The target is a DUF2188 domain-containing protein from Halieaceae.

Target sequence: MTDVYVIRNQLGHYWGKSKAWVSGSEPKKVLRTKHEDEAVNTLFELSSKDVELRGAVVSAELSERGEPIVEVSAVPLPSAEDDIEAGEPEAIVEVEPAPTLQPETN

Starting nanobody, numbered sequentially rather than by an antibody scheme: QLQLVESGGGLVQAGGSLRLSCTASGRISYSGWFRQGPGKEREFVARINSISGSTYYADSVKGRFTISRDNAKNTLYLQMNSLKSEDTAVYYCAALPLAILPNFPRDLSWGKGTRVTVSS

Predicted starting complex, target first:
Amino acid sequence: MTDVYVIRNQLGHYWGKSKAWVSGSEPKKVLRTKHEDEAVNTLFELSSKDVELRGAVVSAELSERGEPIVEVSAVPLPSAEDDIEAGEPEAIVEVEPAPTLQPETN
Amino acid sequence: QLQLVESGGGLVQAGGSLRLSCTASGRISYSGWFRQGPGKEREFVARINSISGSTYYADSVKGRFTISRDNAKNTLYLQMNSLKSEDTAVYYCAALPLAILPNFPRDLSWGKGTRVTVSS
């Protein structure tokens, strides 16, 4: 049994599969990676685009349903028009292998 | 939280070389360099896995810059060769500490930056 890795910001929100921050209340929406290097690369990419980001890599166990067990923040997600930025090259997909600080699609 | 202190920035002519250092207050698992040029977004430069030694570089610096570490000194290096005017930027060190406790979040820590100016 192995943990997965997720990315958490200073508000206790998690980087989602949708390339947006999510609260973690729906664990299936949280981006997770099997290898720590992948999470670190994603955190580095996010941090280059958002100088205010204070991100963390968090190891998480999987539930019986195969979803990451994460702590849900009491801080609400920013509403409307907030600049919640995923990788600047859009469409570059979440299944990228190895360090991916370049825009690309898998 | 790690404290990171960069050094080695300065003024250098195009084609020249410069070596940046970043000393951490504790042991590091992953670390890297970022830079922000005038009027530009901050961009990734290079990263190293301090445990395995595995490295990765942005295309714009590949072949010219070399990242390395000295784990005994908790120090990260960036050797910059064949410098170009577009390399002018404030260079920031960033690092994740070694895990202290299982499942403890590891925050990415940042230095205050060191300025590199490449003149033509």

All structures and outcomes described here are computed predictions, not experimental measurements.

## Mutant 1: positions 49 and 105

Binding to the target after Asn49Arg/Pro105Leu is predicted to be reduced. In the starting binder, Asn49 grazes target Asp37 and Pro105 rests against target Arg8. The mutant cannot be placed reliably on the target, so it is unclear which larger side chain is responsible. The starting design is kept.

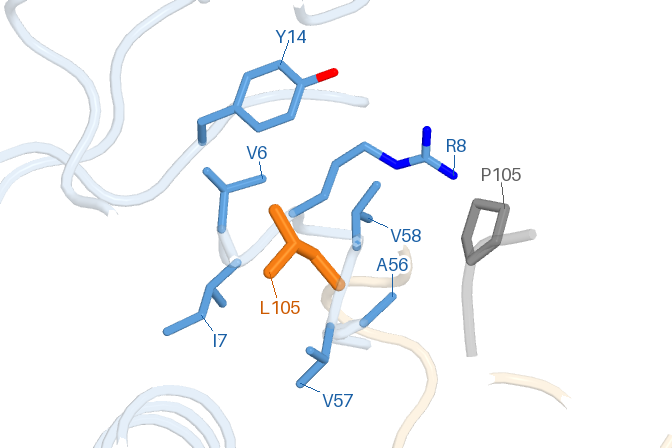
Pro105Leu laid onto the earlier pose near target Arg8 and Val58, with the old side chain gray, the new one orange and target residues blue. These views use one predicted model apiece and draw its polar contacts as dashes; the text follows the consensus of the predictions, so the two can differ.

## Mutant 2: positions 106 and 108

For Arg106Leu/Leu108Asn, we expect weaker binding than for the starting design. Binder Arg106 forms a salt bridge with target Glu36, while Leu108 lies against the target's helical Leu43 and Phe44. Their backbones also hydrogen-bond to those of target Val57 and Gly55, respectively. No dependable pose emerges for the mutant, plausibly because it removes a complementary charge and offers a polar amide to a hydrophobic patch.

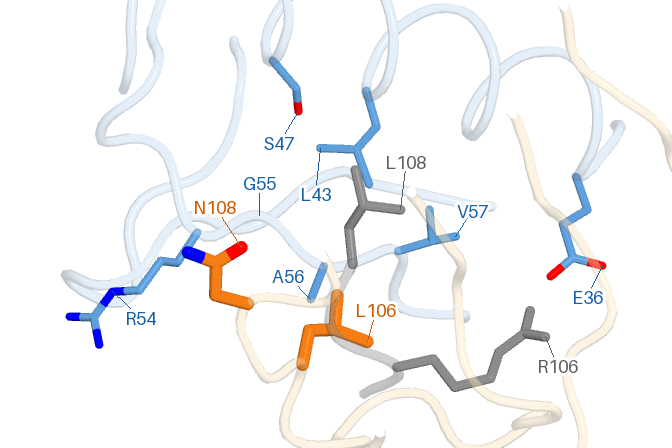
Arg106Leu/Leu108Asn laid onto the earlier pose near target Glu36, Leu43, Gly55 and Val57.

## Mutant 3: positions 30 and 108

With Tyr30Ile/Leu108Tyr, the modelled complex weakens. Binder Tyr30 lies across target Glu36, Asp37 and Val40 and hydrogen-bonds to Asp37, which an isoleucine side chain cannot do. Tyrosine may also be too bulky for the place binder Leu108 occupies beside target Leu43 and Phe44. The mutant's pose is uncertain, so both explanations remain inferences.

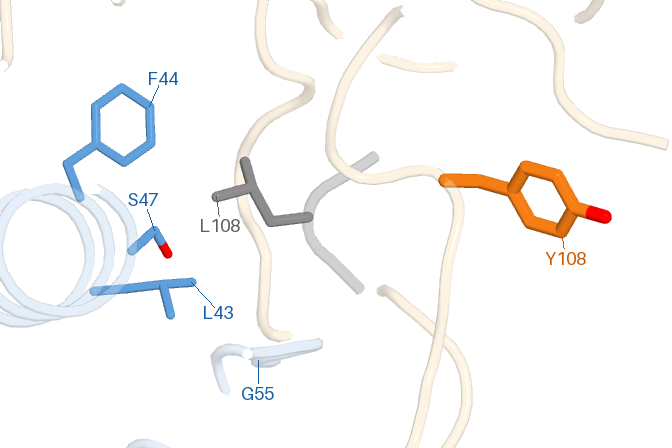
Leu108Tyr laid onto the earlier pose near target Leu43, Phe44, Ser47 and Gly55.

## Mutant 4: positions 56 and 103

Predicted binding after Tyr56Gly/Asn103Leu is essentially unchanged. Glycine gives up binder Tyr56's faint contact with target Gln102, while Leu103 brushes target Ser59, as the asparagine does, and also Glu61. The pose shifts, and binder Arg47 settles against target Asn41. These small changes appear to balance, and the starting design stays.

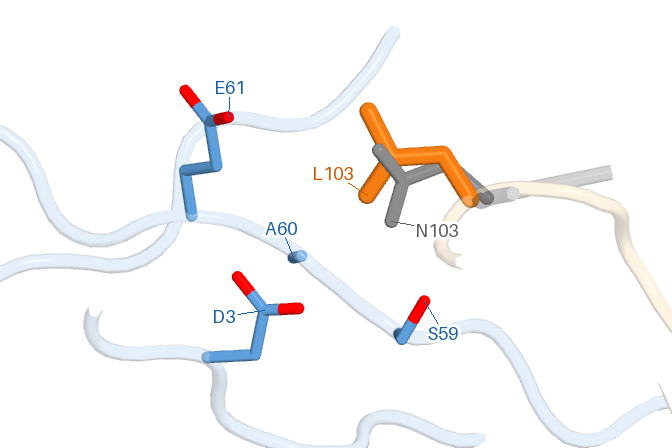
Asn103Leu beside target Asp3, Ser59, Ala60 and Glu61.

## Mutant 5: positions 31 and 106

The Ser31Leu/Arg106Thr mutant is expected to bind more weakly than the starting design. Binder Ser31 only skims target Phe44, whereas Arg106 pairs with target Glu36. Short, neutral threonine cannot replace that salt bridge, which is a likely cause. Without a reliable pose, however, crowding by the new leucine cannot be excluded.

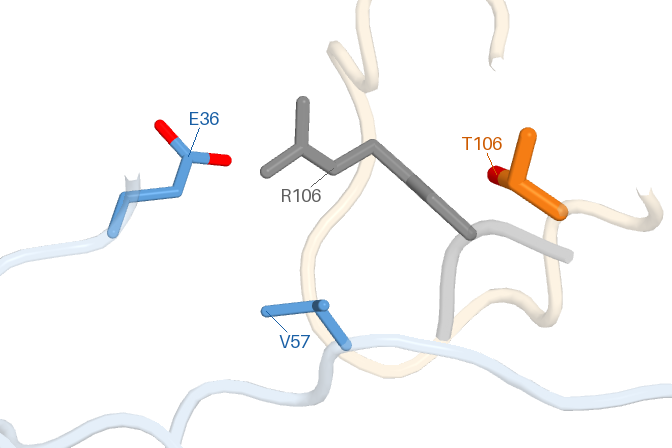
Arg106Thr beside target Glu36 and Val57.

## Mutant 6: positions 30 and 31

Owing to Tyr30Leu/Ser31Pro, the complex is predicted to weaken. Leucine lacks the hydroxyl that suits binder Tyr30 to hydrogen bonding with target Asp37. Proline replaces a serine that makes little contact with target Phe44, but its ring restricts the backbone and could displace neighbouring residues. Either effect might explain why the mutant finds no convincing pose.

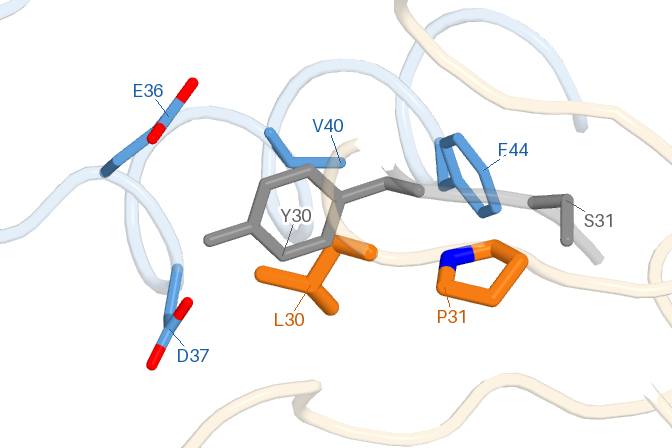
Tyr30Leu/Ser31Pro beside target Glu36, Asp37, Val40 and Phe44.

## Mutant 7: positions 105 and 106

Binding after Pro105Val/Arg106Lys is predicted to be greatly improved. Binder Val105 retains the contact with target Arg8 and adds one with Val58, both in strands. Lys106 preserves the salt bridge to target Glu36 and the backbone hydrogen bond to Val57.

As the pose shifts, binder Phe104 comes against target Tyr5 and gains a backbone hydrogen bond with Ser59, while binder Arg47 leans on target Asn41. Valine favors extended backbones and may help this segment pair with the target strand, although its effect is not separated from the lysine's. This mutant becomes the best design so far.

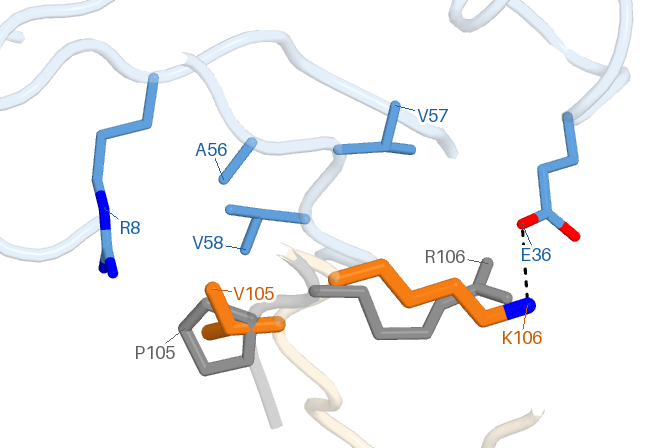
Pro105Val/Arg106Lys beside target Arg8, Glu36, Val57 and Val58.

## Mutant 8: positions 104 and 106

For Phe104Ile/Lys106Asn, we expect far weaker binding than for the best design so far. Binder Ile104 loses the hold on target Tyr5 and Ser59. Asn106 merely grazes target Ala56, with neither the Glu36 salt bridge nor the Val57 backbone bond, and binder Arg47 stops packing against target Asn41. Losing charge pairing and strand pairing together probably accounts for the large drop.

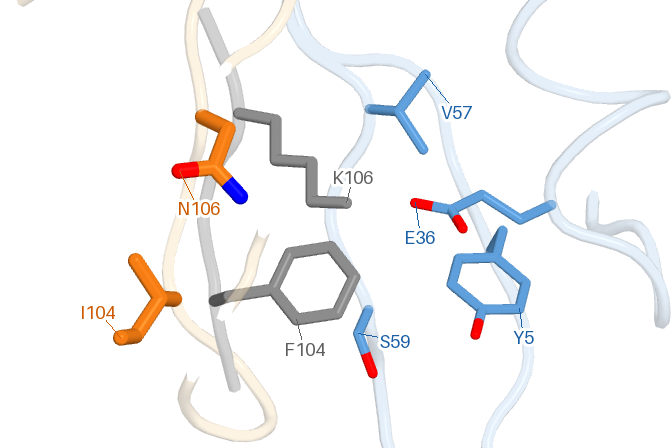
Phe104Ile/Lys106Asn beside target Tyr5, Glu36, Val57 and Ser59.

## Mutant 9: positions 104 and 106

With Phe104Pro/Lys106Arg, the computed complex weakens. Binder Arg106 makes the same bonds as lysine to target Glu36 and Val57. Pro104 keeps one backbone hydrogen bond with target Ser59 but loses the second bond and the packing on Tyr5 and Ser59. Binder Arg47 also loses its packing on target Asn41. The contacts point toward proline, which has no backbone NH to donate, as the likelier cause.

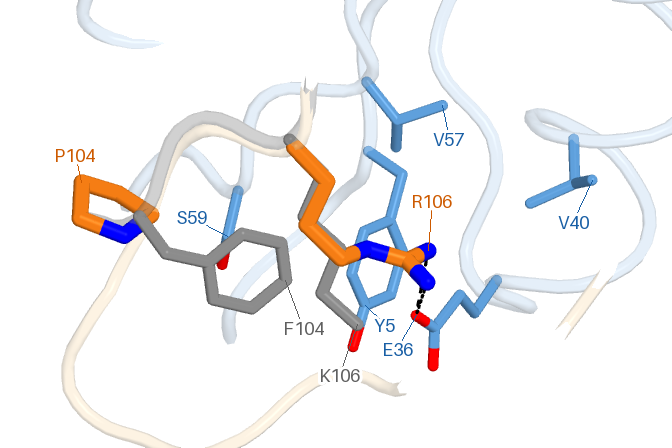
Phe104Pro/Lys106Arg beside target Tyr5, Glu36, Val57 and Ser59.

## Mutant 10: positions 96 and 103

Predicted binding after Leu96Phe/Asn103Ser is sharply reduced. Binder Phe96 reaches target Leu43, Phe44 and Val57, besides the Val40 that leucine touches. Yet binder residues 103 and 104 each lose a hydrogen bond to target Ser59, Phe104 leaves target Tyr5, and binder Tyr30 loses its bond to target Asp37. The larger ring may wedge the surfaces apart, gaining hydrophobic contact at its neighbours' expense, though the serine could contribute.

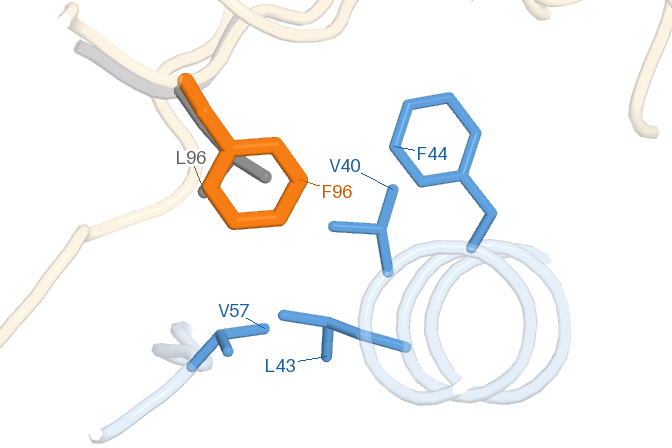
Leu96Phe among target Val40, Leu43, Phe44 and Val57.

## Mutant 11: positions 106 and 108

The Lys106Val/Leu108Tyr mutant is expected to bind far more weakly than the best design so far. Valine cannot supply the charge that pairs with target Glu36, and tyrosine brings a long, rigid side chain where leucine fits against target Leu43 and Phe44. No trustworthy pose is available to show which matters more.

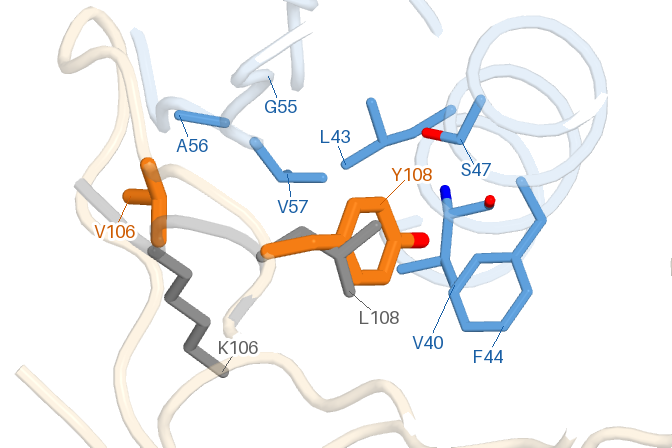
Lys106Val/Leu108Tyr laid onto the earlier pose near target Leu43, Phe44, Gly55 and Val57.

## Mutant 12: positions 30 and 47

Owing to Tyr30Trp/Arg47Tyr, the modelled complex weakens greatly. Both original residues grip the target helix: binder Tyr30 hydrogen-bonds to target Asp37, and binder Arg47 bonds to target Asn41 while lying against it and Phe44. The mutant has no well-defined pose, perhaps because the new rings cannot reproduce the geometry of those polar contacts.

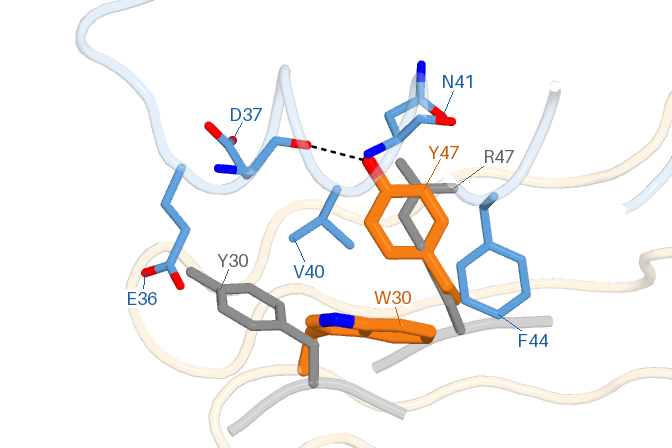
Tyr30Trp/Arg47Tyr beside target Asp37, Val40, Asn41 and Phe44.

## Mutant 13: positions 104 and 107

Binding after Phe104Val/Asp107Leu is predicted to stay about the same. Binder Val104 gives up packing on target Tyr5 and Ser59 and one hydrogen bond, but still pairs with the Ser59 backbone. Leu107 skims target Gly55 and Ala56, like the aspartate, plus Arg54. The aromatic ring at 104 thus seems dispensable, unless the leucine compensates. Neither substitution is carried forward.

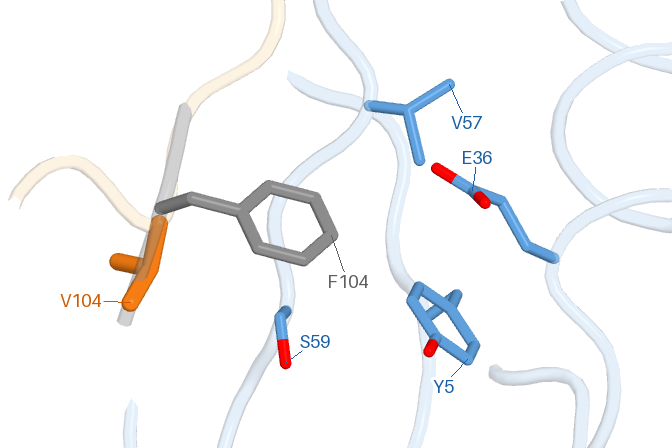
Phe104Val beside target Tyr5, Glu36, Val57 and Ser59.

## Mutant 14: positions 30 and 104

For Tyr30Gln/Phe104Asn, we expect stronger binding than for the best design so far. Binder Gln30 no longer rests on target Glu36 but keeps the Asp37 hydrogen bond and Val40 contact. Asn104 leaves target Tyr5 while maintaining backbone pairing with Ser59.

The gains lie elsewhere: binder Arg47 forms a salt bridge with target Asp37 and meets Val40, and binder Tyr56 hydrogen-bonds to the same aspartate. The slimmer glutamine may let these partners gather around the carboxylate, although neither substitution is tested alone. Both are carried forward.

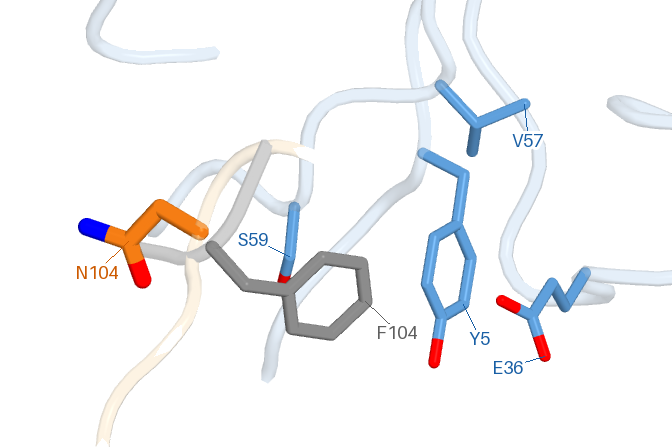
Phe104Asn beside target Tyr5, Glu36, Val57 and Ser59.

## Mutant 15: positions 31 and 55

With Ser31Tyr/Thr55Glu, the complex is predicted to weaken severely. Binder Ser31 lightly touches target Phe44, while Tyr31 makes no persistent target contact, nor does either residue at position 55. The contacts do not explain so large a loss.

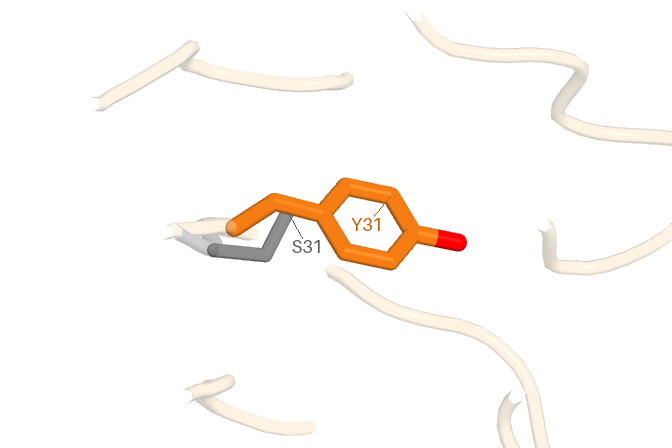
Ser31Tyr, with no target residue near enough to be drawn.

## Mutant 16: positions 99 and 106

Predicted binding after Ala99Arg/Lys106Arg is improved. Binder Ala99 has no lasting target contact, but Arg99 forms a salt bridge with target Asp3 and a hydrogen bond to Ser59. Arg106 keeps lysine's bonds to target Glu36 and Val57, and binder Leu96 moves from target Val40 to Val57. The new charge pair is the likelier source of the gain, since the contacts at 106 are unchanged. This mutant becomes the best design so far.

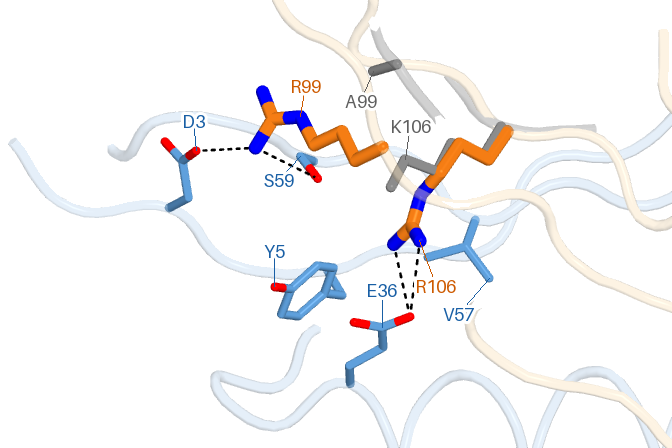
Ala99Arg/Lys106Arg beside target Asp3, Glu36, Val57 and Ser59.

## Mutant 17: positions 56 and 106

The Tyr56Ile/Arg106Ile mutant is expected to bind far more weakly than the best design so far. Binder Tyr56 hydrogen-bonds to target Asp37 and rests on Leu101, while binder Arg106 pairs with target Glu36. Isoleucine side chains can satisfy neither carboxylate, which may be why the mutant cannot be placed with confidence.

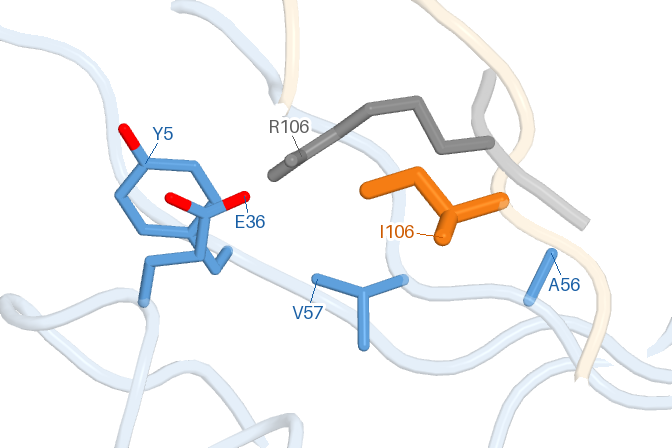
Arg106Ile beside target Tyr5, Glu36, Ala56 and Val57.

## Mutant 18: positions 31 and 108

Owing to Ser31Val/Leu108Val, the computed complex weakens greatly. Valine may be too short to reach target Leu43 and Phe44 as binder Leu108 does. At binder position 31, it replaces a small polar residue at the edge of target Phe44 with a branched, nonpolar one. No reliable pose distinguishes these possibilities, and neither substitution is kept.

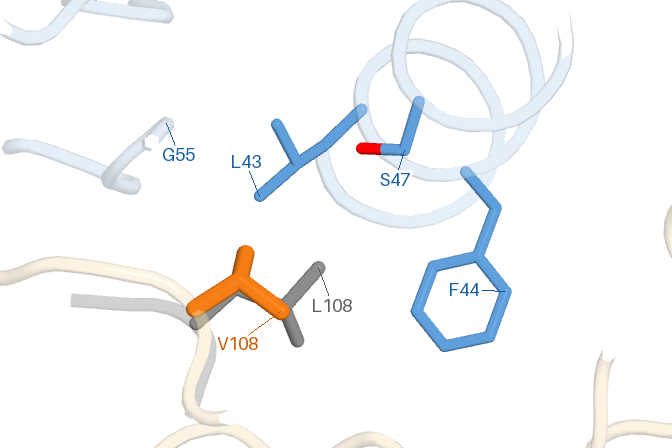
Leu108Val laid onto the earlier pose near target Leu43, Phe44, Ser47 and Gly55.

## The resulting design

The best design overall is mutant 16, predicted to bind far better than the start and with a confidently modelled interface. It carries Tyr30Gln/Ala99Arg/Phe104Asn/Pro105Val, position 106 having returned to arginine.

Final sequence: QLQLVESGGGLVQAGGSLRLSCTASGRISQSGWFRQGPGKEREFVARINSISGSTYYADSVKGRFTISRDNAKNTLYLQMNSLKSEDTAVYYCAALPLRILPNNVRDLSWGKGTRVTVSS

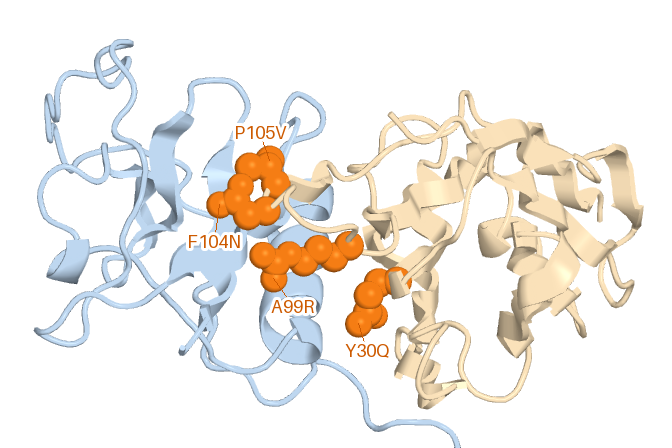
The final complex, with the target pale blue, the binder pale orange and side chains that differ from the start as orange spheres.

Because every mutant combines substitutions, the preferences at single positions are inferred. The predictions favor a binder whose backbone at 104, 106 and 108 pairs with target Ser59, Val57 and Gly55. Along this segment, position 104 accepts phenylalanine, valine or asparagine, valine at 105 suits target Arg8 and Val58, and leucine at 108 fits target Leu43 and Phe44. Binder Phe34, Phe44, Leu96 and Trp110 supply further packing.

They also favor a partner for each of the site's acidic residues: arginine or lysine at binder 106 for target Glu36, arginine at 99 for target Asp3, and binder Gln30, Arg47, Asn49 and Tyr56 around target Asp37. They disfavor a neutral residue at binder 106, hydrophobic replacements at 30, added bulk at 31 or 96, and any of the tested alternatives to leucine at 108.